Client: How does a nanobody grip a site where helices mix charged and greasy side chains, next to a glycine-rich tail that offers mostly backbone? The target is small ribosomal subunit protein bS20 from Actinomycetota.

Target sequence: MPSCSTCVTFSWFRTITSKRSFKVPAPSKRDKQSARTHELNKPVRTRLRNISKNFYKAIESGDTERATQLRDDAQKAYDKAASKGIIHPNKASRKTSRLDKALAGTGSEA

Starting nanobody: QVQLQESGGGLVQPGGSLRLSCAASGDFFKLISVGWYRQAPGHQRELVAVKGAVRPDEYTESVKGRFTISRDNARKMVYLQMNSLKPEDTAVYYCNARRFRYNDGRPKWYDYWGQGTQVTVSS

Predicted complex (target, then binder):
Amino acid sequence: MPSCSTCVTFSWFRTITSKRSFKVPAPSKRDKQSARTHELNKPVRTRLRNISKNFYKAIESGDTERATQLRDDAQKAYDKAASKGIIHPNKASRKTSRLDKALAGTGSEA
Amino acid sequence: QVQLQESGGGLVQPGGSLRLSCAASGDFFKLISVGWYRQAPGHQRELVAVKGAVRPDEYTESVKGRFTISRDNARKMVYLQMNSLKPEDTAVYYCNARRFRYNDGRPKWYDYWGQGTQVTVSS
Repeated sequence: MPSCSTCVTFSWFRTITSKRSFKVPAPSKRDKQSARTHELNKPVRTRLRNISKNFYKAIESGDTERATQLRDDAQKAYDKAASKGIIHPNKASRKTSRLDKALAGTGSEA
Repeated sequence: QVQLQESGGGLVQPGGSLRLSCAASGDFFKLISVGWYRQAPGHQRELVAVKGAVRPDEYTESVKGRFTISRDNARKMVYLQMNSLKPEDTAVYYCNARRFRYNDGRPKWYDYWGQGTQVTVSS
């Protein structure tokens, strides 16, 4: 029986069906450290959001004396977070400026 | 809802005085700022005076020392005392108020406007 005329014909398909499964990336050392840093900073960012929220609620209710105190508290918290590298100093300045505009009654976007 | 109604406009001689009034209905206490704007024919509406949450009140330069904004929370009134009136003060004057709503984390400002009252300063 002559040798089967095998299959050199299959060599021209060799490159098409390399099925690389979608890599689910395993967490790298950097990814794990970034996740830990995010968890450590989360309480600070939550505090920043809550102080800002309470300020805007005071503005909404017309309690301007409380809003002024909360503005000062927020500035201190933003500045502390910026000094710790949790937020950029420019972000801290923009957030404080937004609060001051709200107190002046010149806030953006009606 | 807040509605604003101006009154007190009219014709006055140069050097004269007028007191504009703005009556508010609804939740006046929640209006974080109140103010007056004016629009002369062919011009854009411009700020005249604003009373916000903090002092001092703001005035456009051309009216400083002549105009005084005031607010009476008990009567739900905003006033503009206009002294030493000049022909260039001729305009329609609008009462404005601004309220803030928190909207679950996205701040929004709401503006309320009156219909306007004509002030004419001429000899």

Consultant: Such a site poses both a problem of shape and a problem of satisfying exposed polar groups. The structures and binding effects here are computational estimates that experiments would have to confirm. Numbering runs sequentially along each chain, without an antibody scheme.

Client: Begin with K108T in the binder's CDR3, where the lysine only grazes target E109. Does binding rise?

Consultant: No, predicted binding stays about flat, and the starting design remains the running best. Threonine grazes E109 too, so the positive charge seems to add little here.

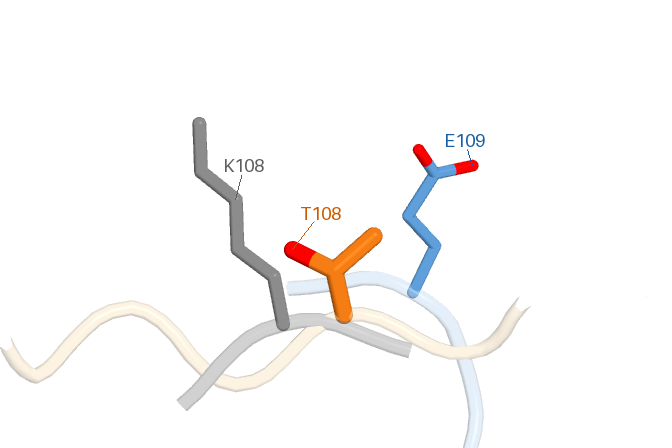
K108T near target E109, with the old side chain gray, the new one orange and target residues blue. In every panel, a dashed line is a polar contact in that particular model; a bond that most other predictions lack is treated as absent in the text.

Client: Would S33Y with F100Y mature affinity? Binder S33, in CDR1, brushes target A104 and G105, while F100, in CDR3, rests on target Y56, I59 and E60.

Consultant: No, predicted affinity erodes sharply. The mutant has no reliable placement on the target. Both mutations add bulk, so crowding is plausible, but either could be responsible.

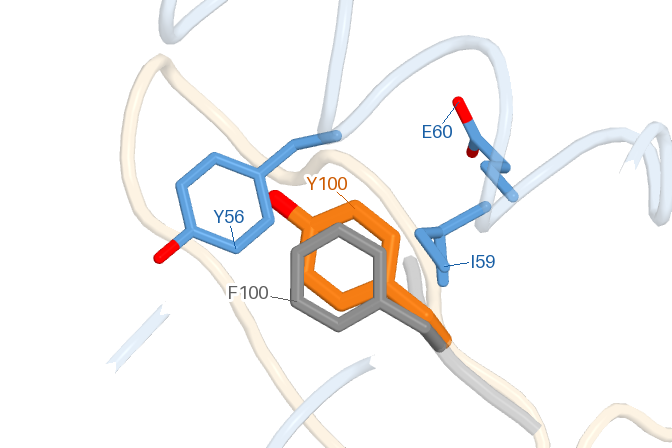
F100Y laid onto the earlier pose, beside target Y56, I59 and E60.

Client: What would you expect from W109L? This CDR3 tryptophan lies against target A102, G105, G107, S108 and A110.

Consultant: Probably weaker binding, according to the prediction. The docking becomes uncertain. A broad, flat ring can cover small residues and exposed backbone, and leucine likely cannot span the same surface.

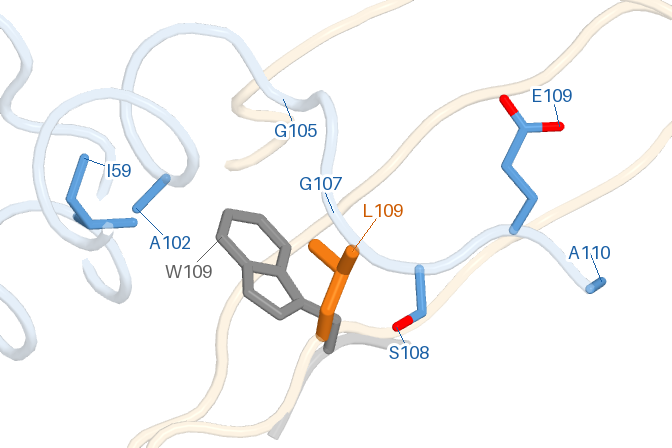
W109L with target A102, G105, G107, S108 and A110.

Client: Does binding rise after R98S with F100W? Binder R98, in CDR3, hydrogen-bonds to the backbone of target G105 and G107, and F100 sits on the Y56 helix.

Consultant: No, predicted binding falls steeply. No dependable arrangement emerges. Serine lacks arginine's reach and tryptophan needs more room than phenylalanine, though the pair does not separate these effects.

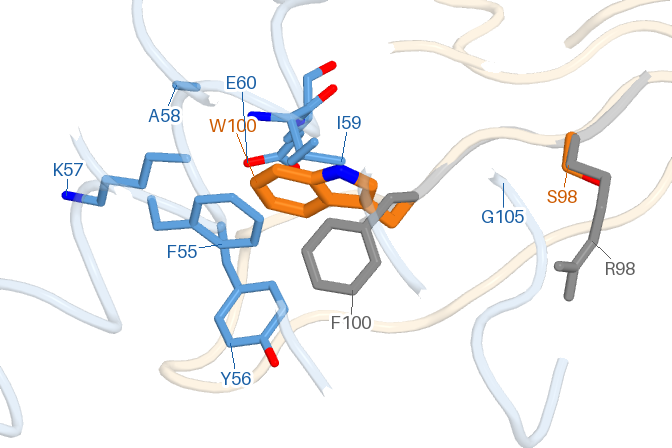
F100W and R98S laid onto the earlier pose, near target Y56, I59, E60 and G105.

Client: Would I32Q with R98H count as affinity-maturing? Binder I32, in CDR1, touches target I59, and R98 holds the tail's backbone.

Consultant: No, modelled affinity erodes. The binding geometry is unresolved. Glutamine makes a greasy contact polar, and histidine may be too short for arginine's hydrogen bonds. Either could hurt.

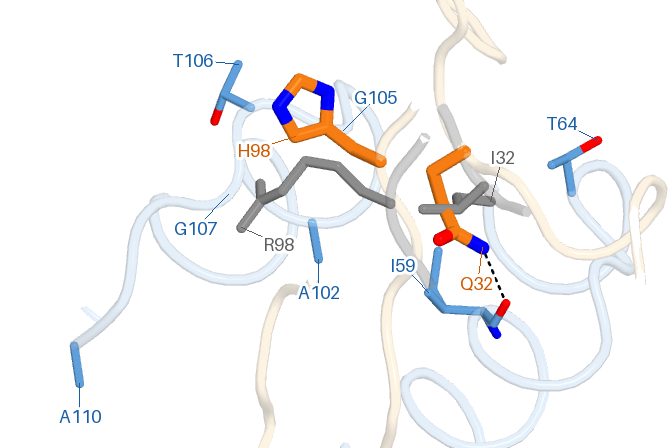
I32Q and R98H with target I59, T64, G105 and G107.

Client: What should F100Y with Y110F do? Binder F100 meets target Y56, I59 and E60, and Y110, also in CDR3, skims target A110.

Consultant: Probably weaken predicted binding. The complex is too uncertain to read new contacts from. F100Y now appears in another losing pair, hinting that its hydroxyl fits poorly, but Y110F could contribute.

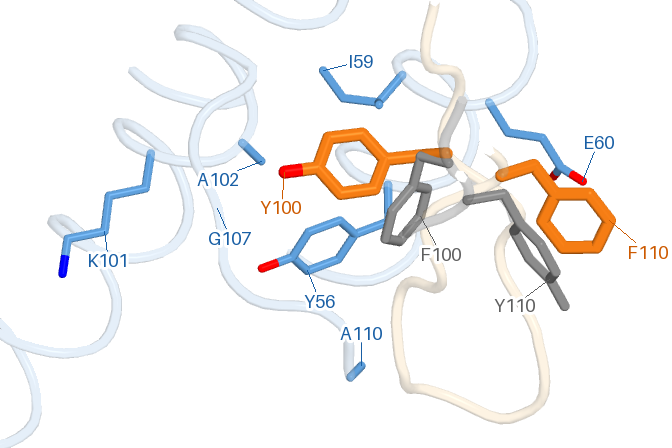
F100Y and Y110F with target Y56, I59, E60 and A110.

Client: Does S33V with A53S raise binding? Binder S33 brushes target A104 and G105. Binder A53, in CDR2, touches target T64 and shares a backbone hydrogen bond with target L103.

Consultant: Yes, predicted binding rises, and this mutant becomes the running best. V33 settles against G105, while S53 keeps T64 and hydrogen-bonds to the L103 backbone. Binder I32 shifts from target I59 to G62 and T64. Valine may fill a small gap and serine may suit the exposed backbone, but neither earns the credit alone.

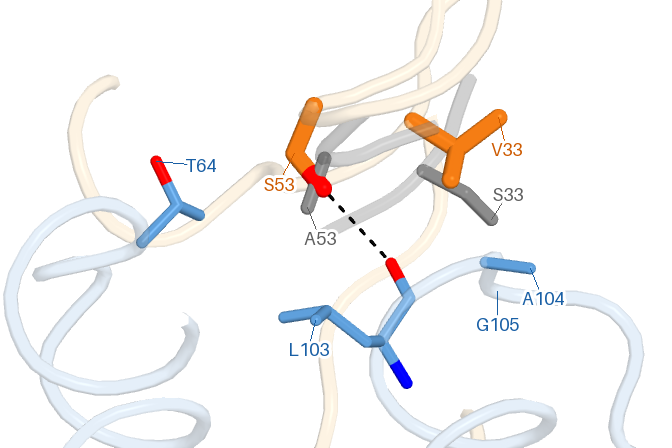
A53S and S33V with target T64, L103, A104 and G105.

Client: On that background, would F29S mature affinity? This CDR1 phenylalanine has only a glancing contact with target G62.

Consultant: No, computed affinity stays about flat, so the mutation is not kept. Serine is similarly peripheral, and binder R99 gains a hydrogen bond to the backbone of target E60 without evident benefit. The ring appears dispensable.

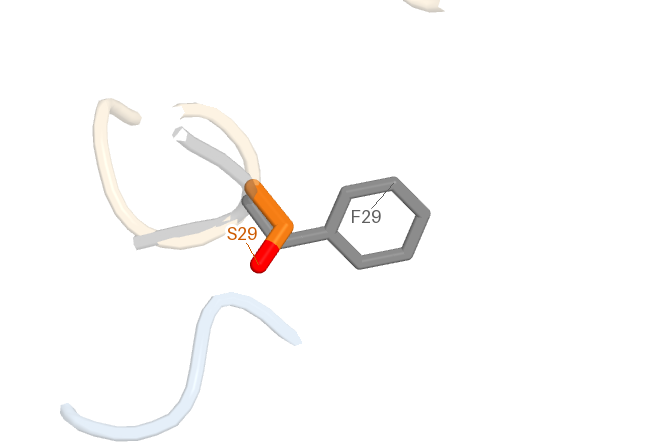
F29S, with no target residue close enough to be drawn.

Client: What do you expect from R99Y, F100Y and Y102F together in CDR3? R99 grazes target E60, and F100 covers Y56, I59 and E60. Binder Y102 lies along target K53, Y56 and K57, with its backbone hydrogen-bonded to E60.

Consultant: Probably much weaker binding in the model. The nanobody finds no convincing position. Losing a positive charge near E60, adding a hydroxyl at 100 or removing one at 102 could each disturb the fit against the helix.

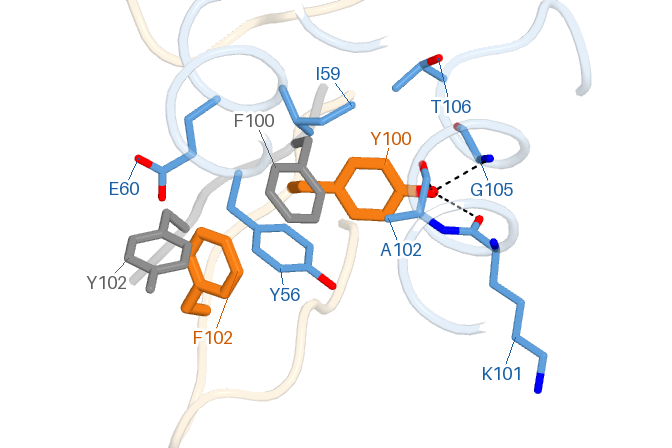
F100Y and Y102F with target Y56, I59 and E60.

Client: Does binding rise with F29S, K108T and W109D? Binder F29 grazes target G62, K108 now has no steady partner, and W109 covers target A102, G105 and G107.

Consultant: No, it is predicted to fall heavily. The placement is unreliable. F29S and K108T are each neutral alone in earlier mutants, so W109D is the likeliest cause. It replaces the broad ring with a small negative group near an acidic tail.

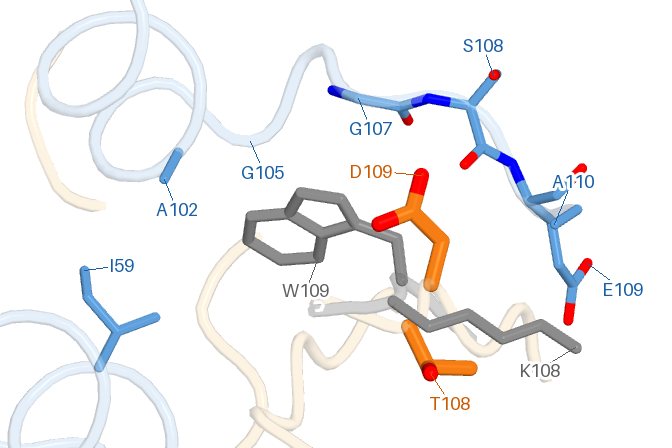
W109D and K108T laid onto the earlier pose, near target A102, G105, G107 and E109.

Client: Is F100L affinity-maturing? The binder's phenylalanine still rests on target Y56, I59 and E60.

Consultant: Yes, predicted affinity matures, and L100 joins V33 and S53 in the running best. Leucine keeps Y56 and I59 but releases E60. Binder P107 now meets target Y56, F29 meets S61, and R99 hydrogen-bonds to the E60 backbone, while I32 loses G62. A smaller greasy side chain may let the loop seat more closely.

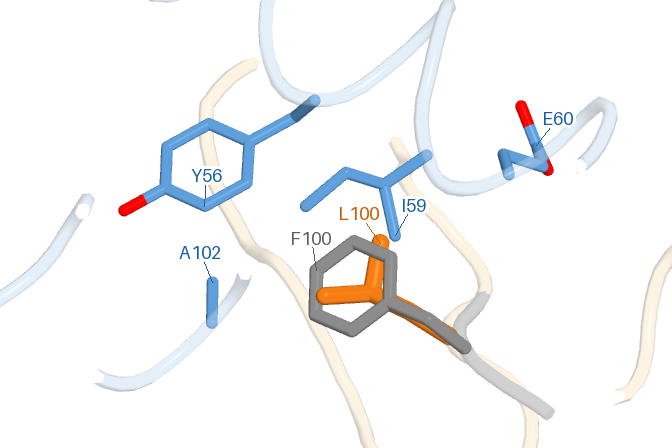
F100L with target Y56, I59, E60 and A102.

Client: What should K108S do, given that this binder lysine has no persistent target contact?

Consultant: Probably weaken binding greatly, as computed. The mutant has no trustworthy docking, and the contacts do not explain why. Threonine is tolerated here in the starting design, so a simple need for charge does not fit.

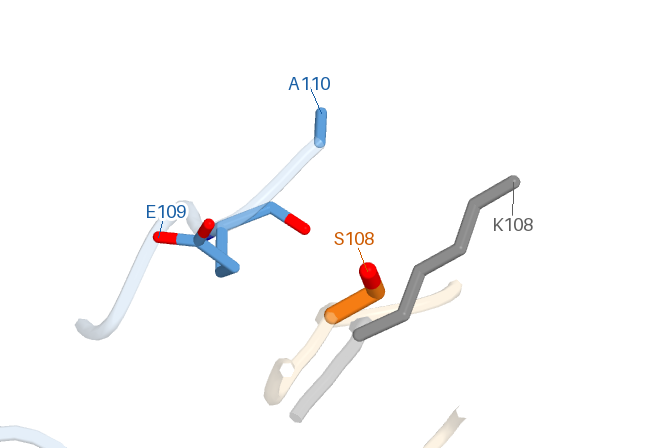
K108S laid onto the earlier pose, near target E109 and A110.

Client: Does binding rise after G52R with K108S? Neither binder G52, in CDR2, nor K108 touches the target steadily.

Consultant: No, modelled binding drops sharply. The geometry is again uncertain. K108S alone produces a large loss, so this pair says little about G52R.

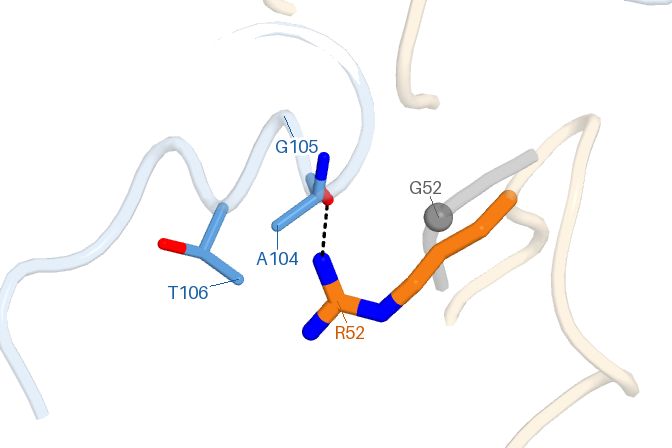
G52R near target A104, G105 and T106.

Client: Would F29S, G52R and R106H together mature affinity? Binder F29 now leans on target S61, while G52 and CDR3's R106 have no lasting contacts.

Consultant: Yes, affinity is predicted to mature, and all three mutations enter the running best. R52 hydrogen-bonds to the backbone of target A104, S29 only skims S61 and G62, and H106 has no steady partner. Arginine suits the exposed carbonyls at a helix end, making it a plausible contributor, though no mutant isolates it.

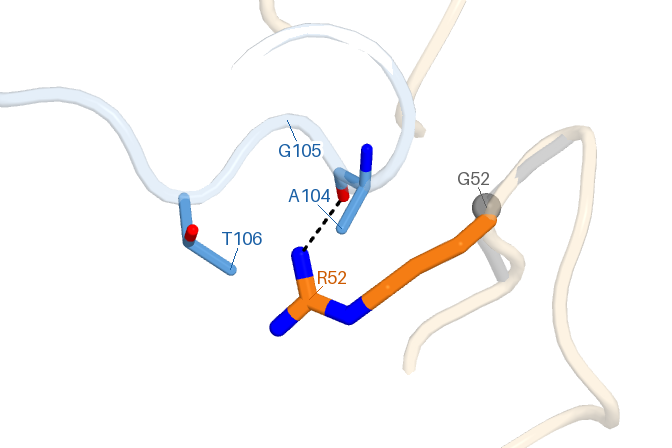
G52R beside target A104, G105 and T106.

Client: What would you expect of R98L with L100W? Binder R98 bonds to the backbone of target G105 and G107, and L100 nestles against target Y56 and I59.

Consultant: Probably a large weakening of predicted binding. No clear binding mode remains. Leucine's side chain cannot donate hydrogen bonds, and tryptophan may crowd the helix. Their shares of the loss are unknown.

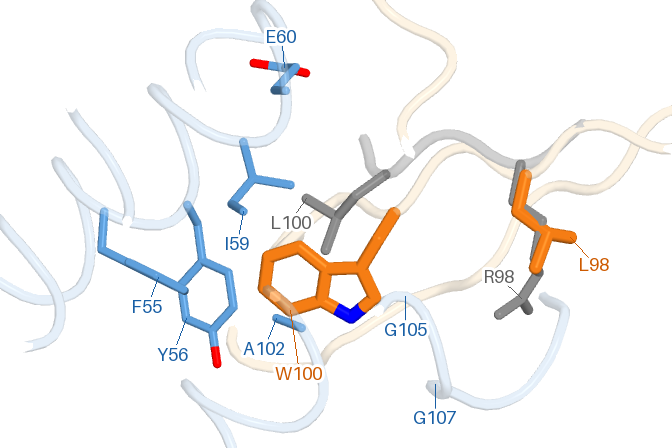
L100W and R98L laid onto the earlier pose, near target Y56, I59, G105 and G107.

Client: Does P107F increase binding? This CDR3 proline sits against target Y56.

Consultant: No, computed binding falls a long way. The mutant cannot be placed with confidence. Phenylalanine may be too large for this spot, and removing proline may also loosen the loop's shape.

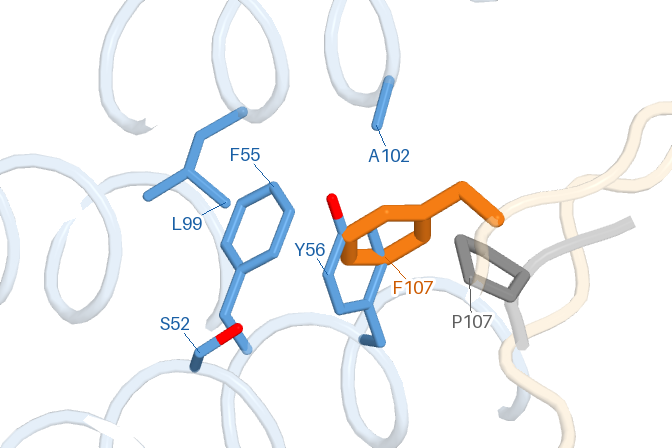
P107F laid onto the earlier pose, near target F55, Y56, L99 and A102.

Client: Would V33R, Y102E and Y110R be affinity-maturing? Binder V33 touches target G105, and Y110 rests on target A110. Binder Y102 lines target K53, Y56 and K57, with its backbone bonded to E60.

Consultant: No, expected affinity erodes severely. The interface is no longer well defined. Each mutation puts a charge where an uncharged side chain makes close contact. Glutamate might pair with the target's lysines, but it gives up the ring and sits near E60. No single cause can be assigned.

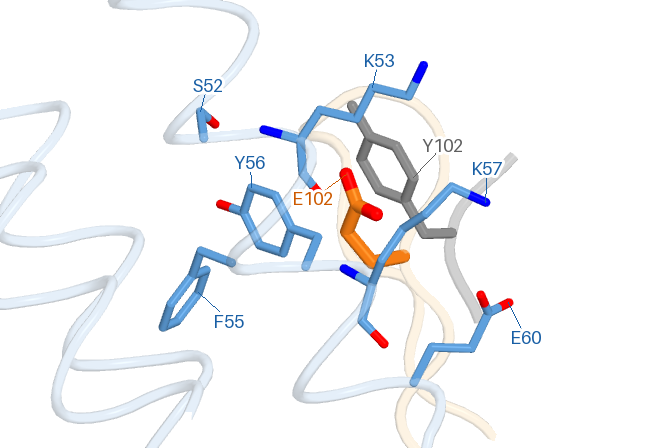
Y102E laid onto the earlier pose, near target K53, Y56, K57 and E60.

Client: What should R98T with Y102H do? Binder R98 reaches the backbone of target G105 and G107, while Y102 lies on the helix at K53, Y56 and K57 and bonds to E60.

Consultant: Probably weaken predicted binding substantially. The docking is indeterminate. Threonine likely cannot reach the tail, and histidine offers a smaller, more polar ring, so both are suspects.

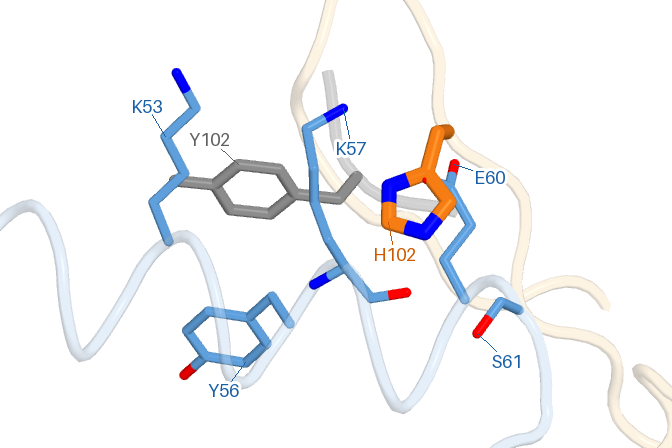
Y102H laid onto the earlier pose, near target K53, Y56, K57 and E60.

Client: Which design comes out best overall?

Consultant: The one carrying F29S, S33V, G52R, A53S, F100L and R106H. It is predicted to bind far better than the start, with moderate confidence in its interface.

Final nanobody: QVQLQESGGGLVQPGGSLRLSCAASGDFSKLIVVGWYRQAPGHQRELVAVKRSVRPDEYTESVKGRFTISRDNARKMVYLQMNSLKPEDTAVYYCNARRLRYNDGHPKWYDYWGQGTQVTVSS

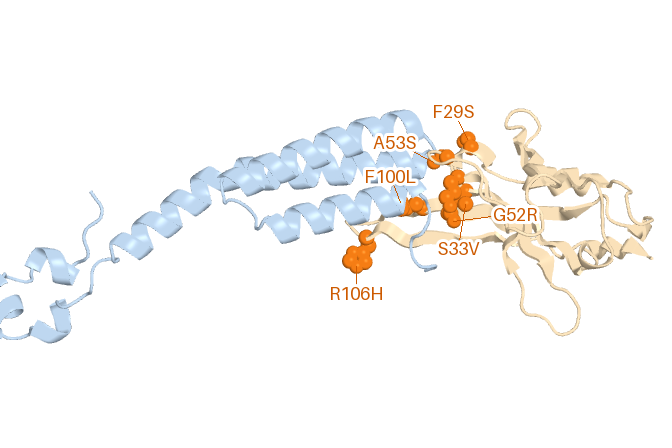
The final complex, with the target pale blue, the binder pale orange and side chains that differ from the start as orange spheres.

Client: So what does this target want from a binder?

Consultant: The predictions favor close, mostly greasy contact on the helix and hydrogen bonds to the backbone around the tail. On the helix, binder L100 suits target Y56 and I59, compact P107 fits against Y56, and Y102 lies along K53, Y56 and K57. Binder I32 meets target I59 and T64, while R99 and the backbone of Y102 bond to target E60.

Toward the tail, they favor binder W109's broad ring over target A102, G105, G107 and S108, with small V33 against G105. Long hydrogen-bond donors suit the backbone, with binder R98 reaching G105 and G107 and R52 reaching A104. Binder S53 and V54 rest on target T64 and L103.

Single mutations argue against W109L, P107F and, for unclear reasons, K108S. Replacing R98 or Y102, or putting tyrosine or tryptophan at 100, also looks unfavorable, although that evidence comes only from combined mutations.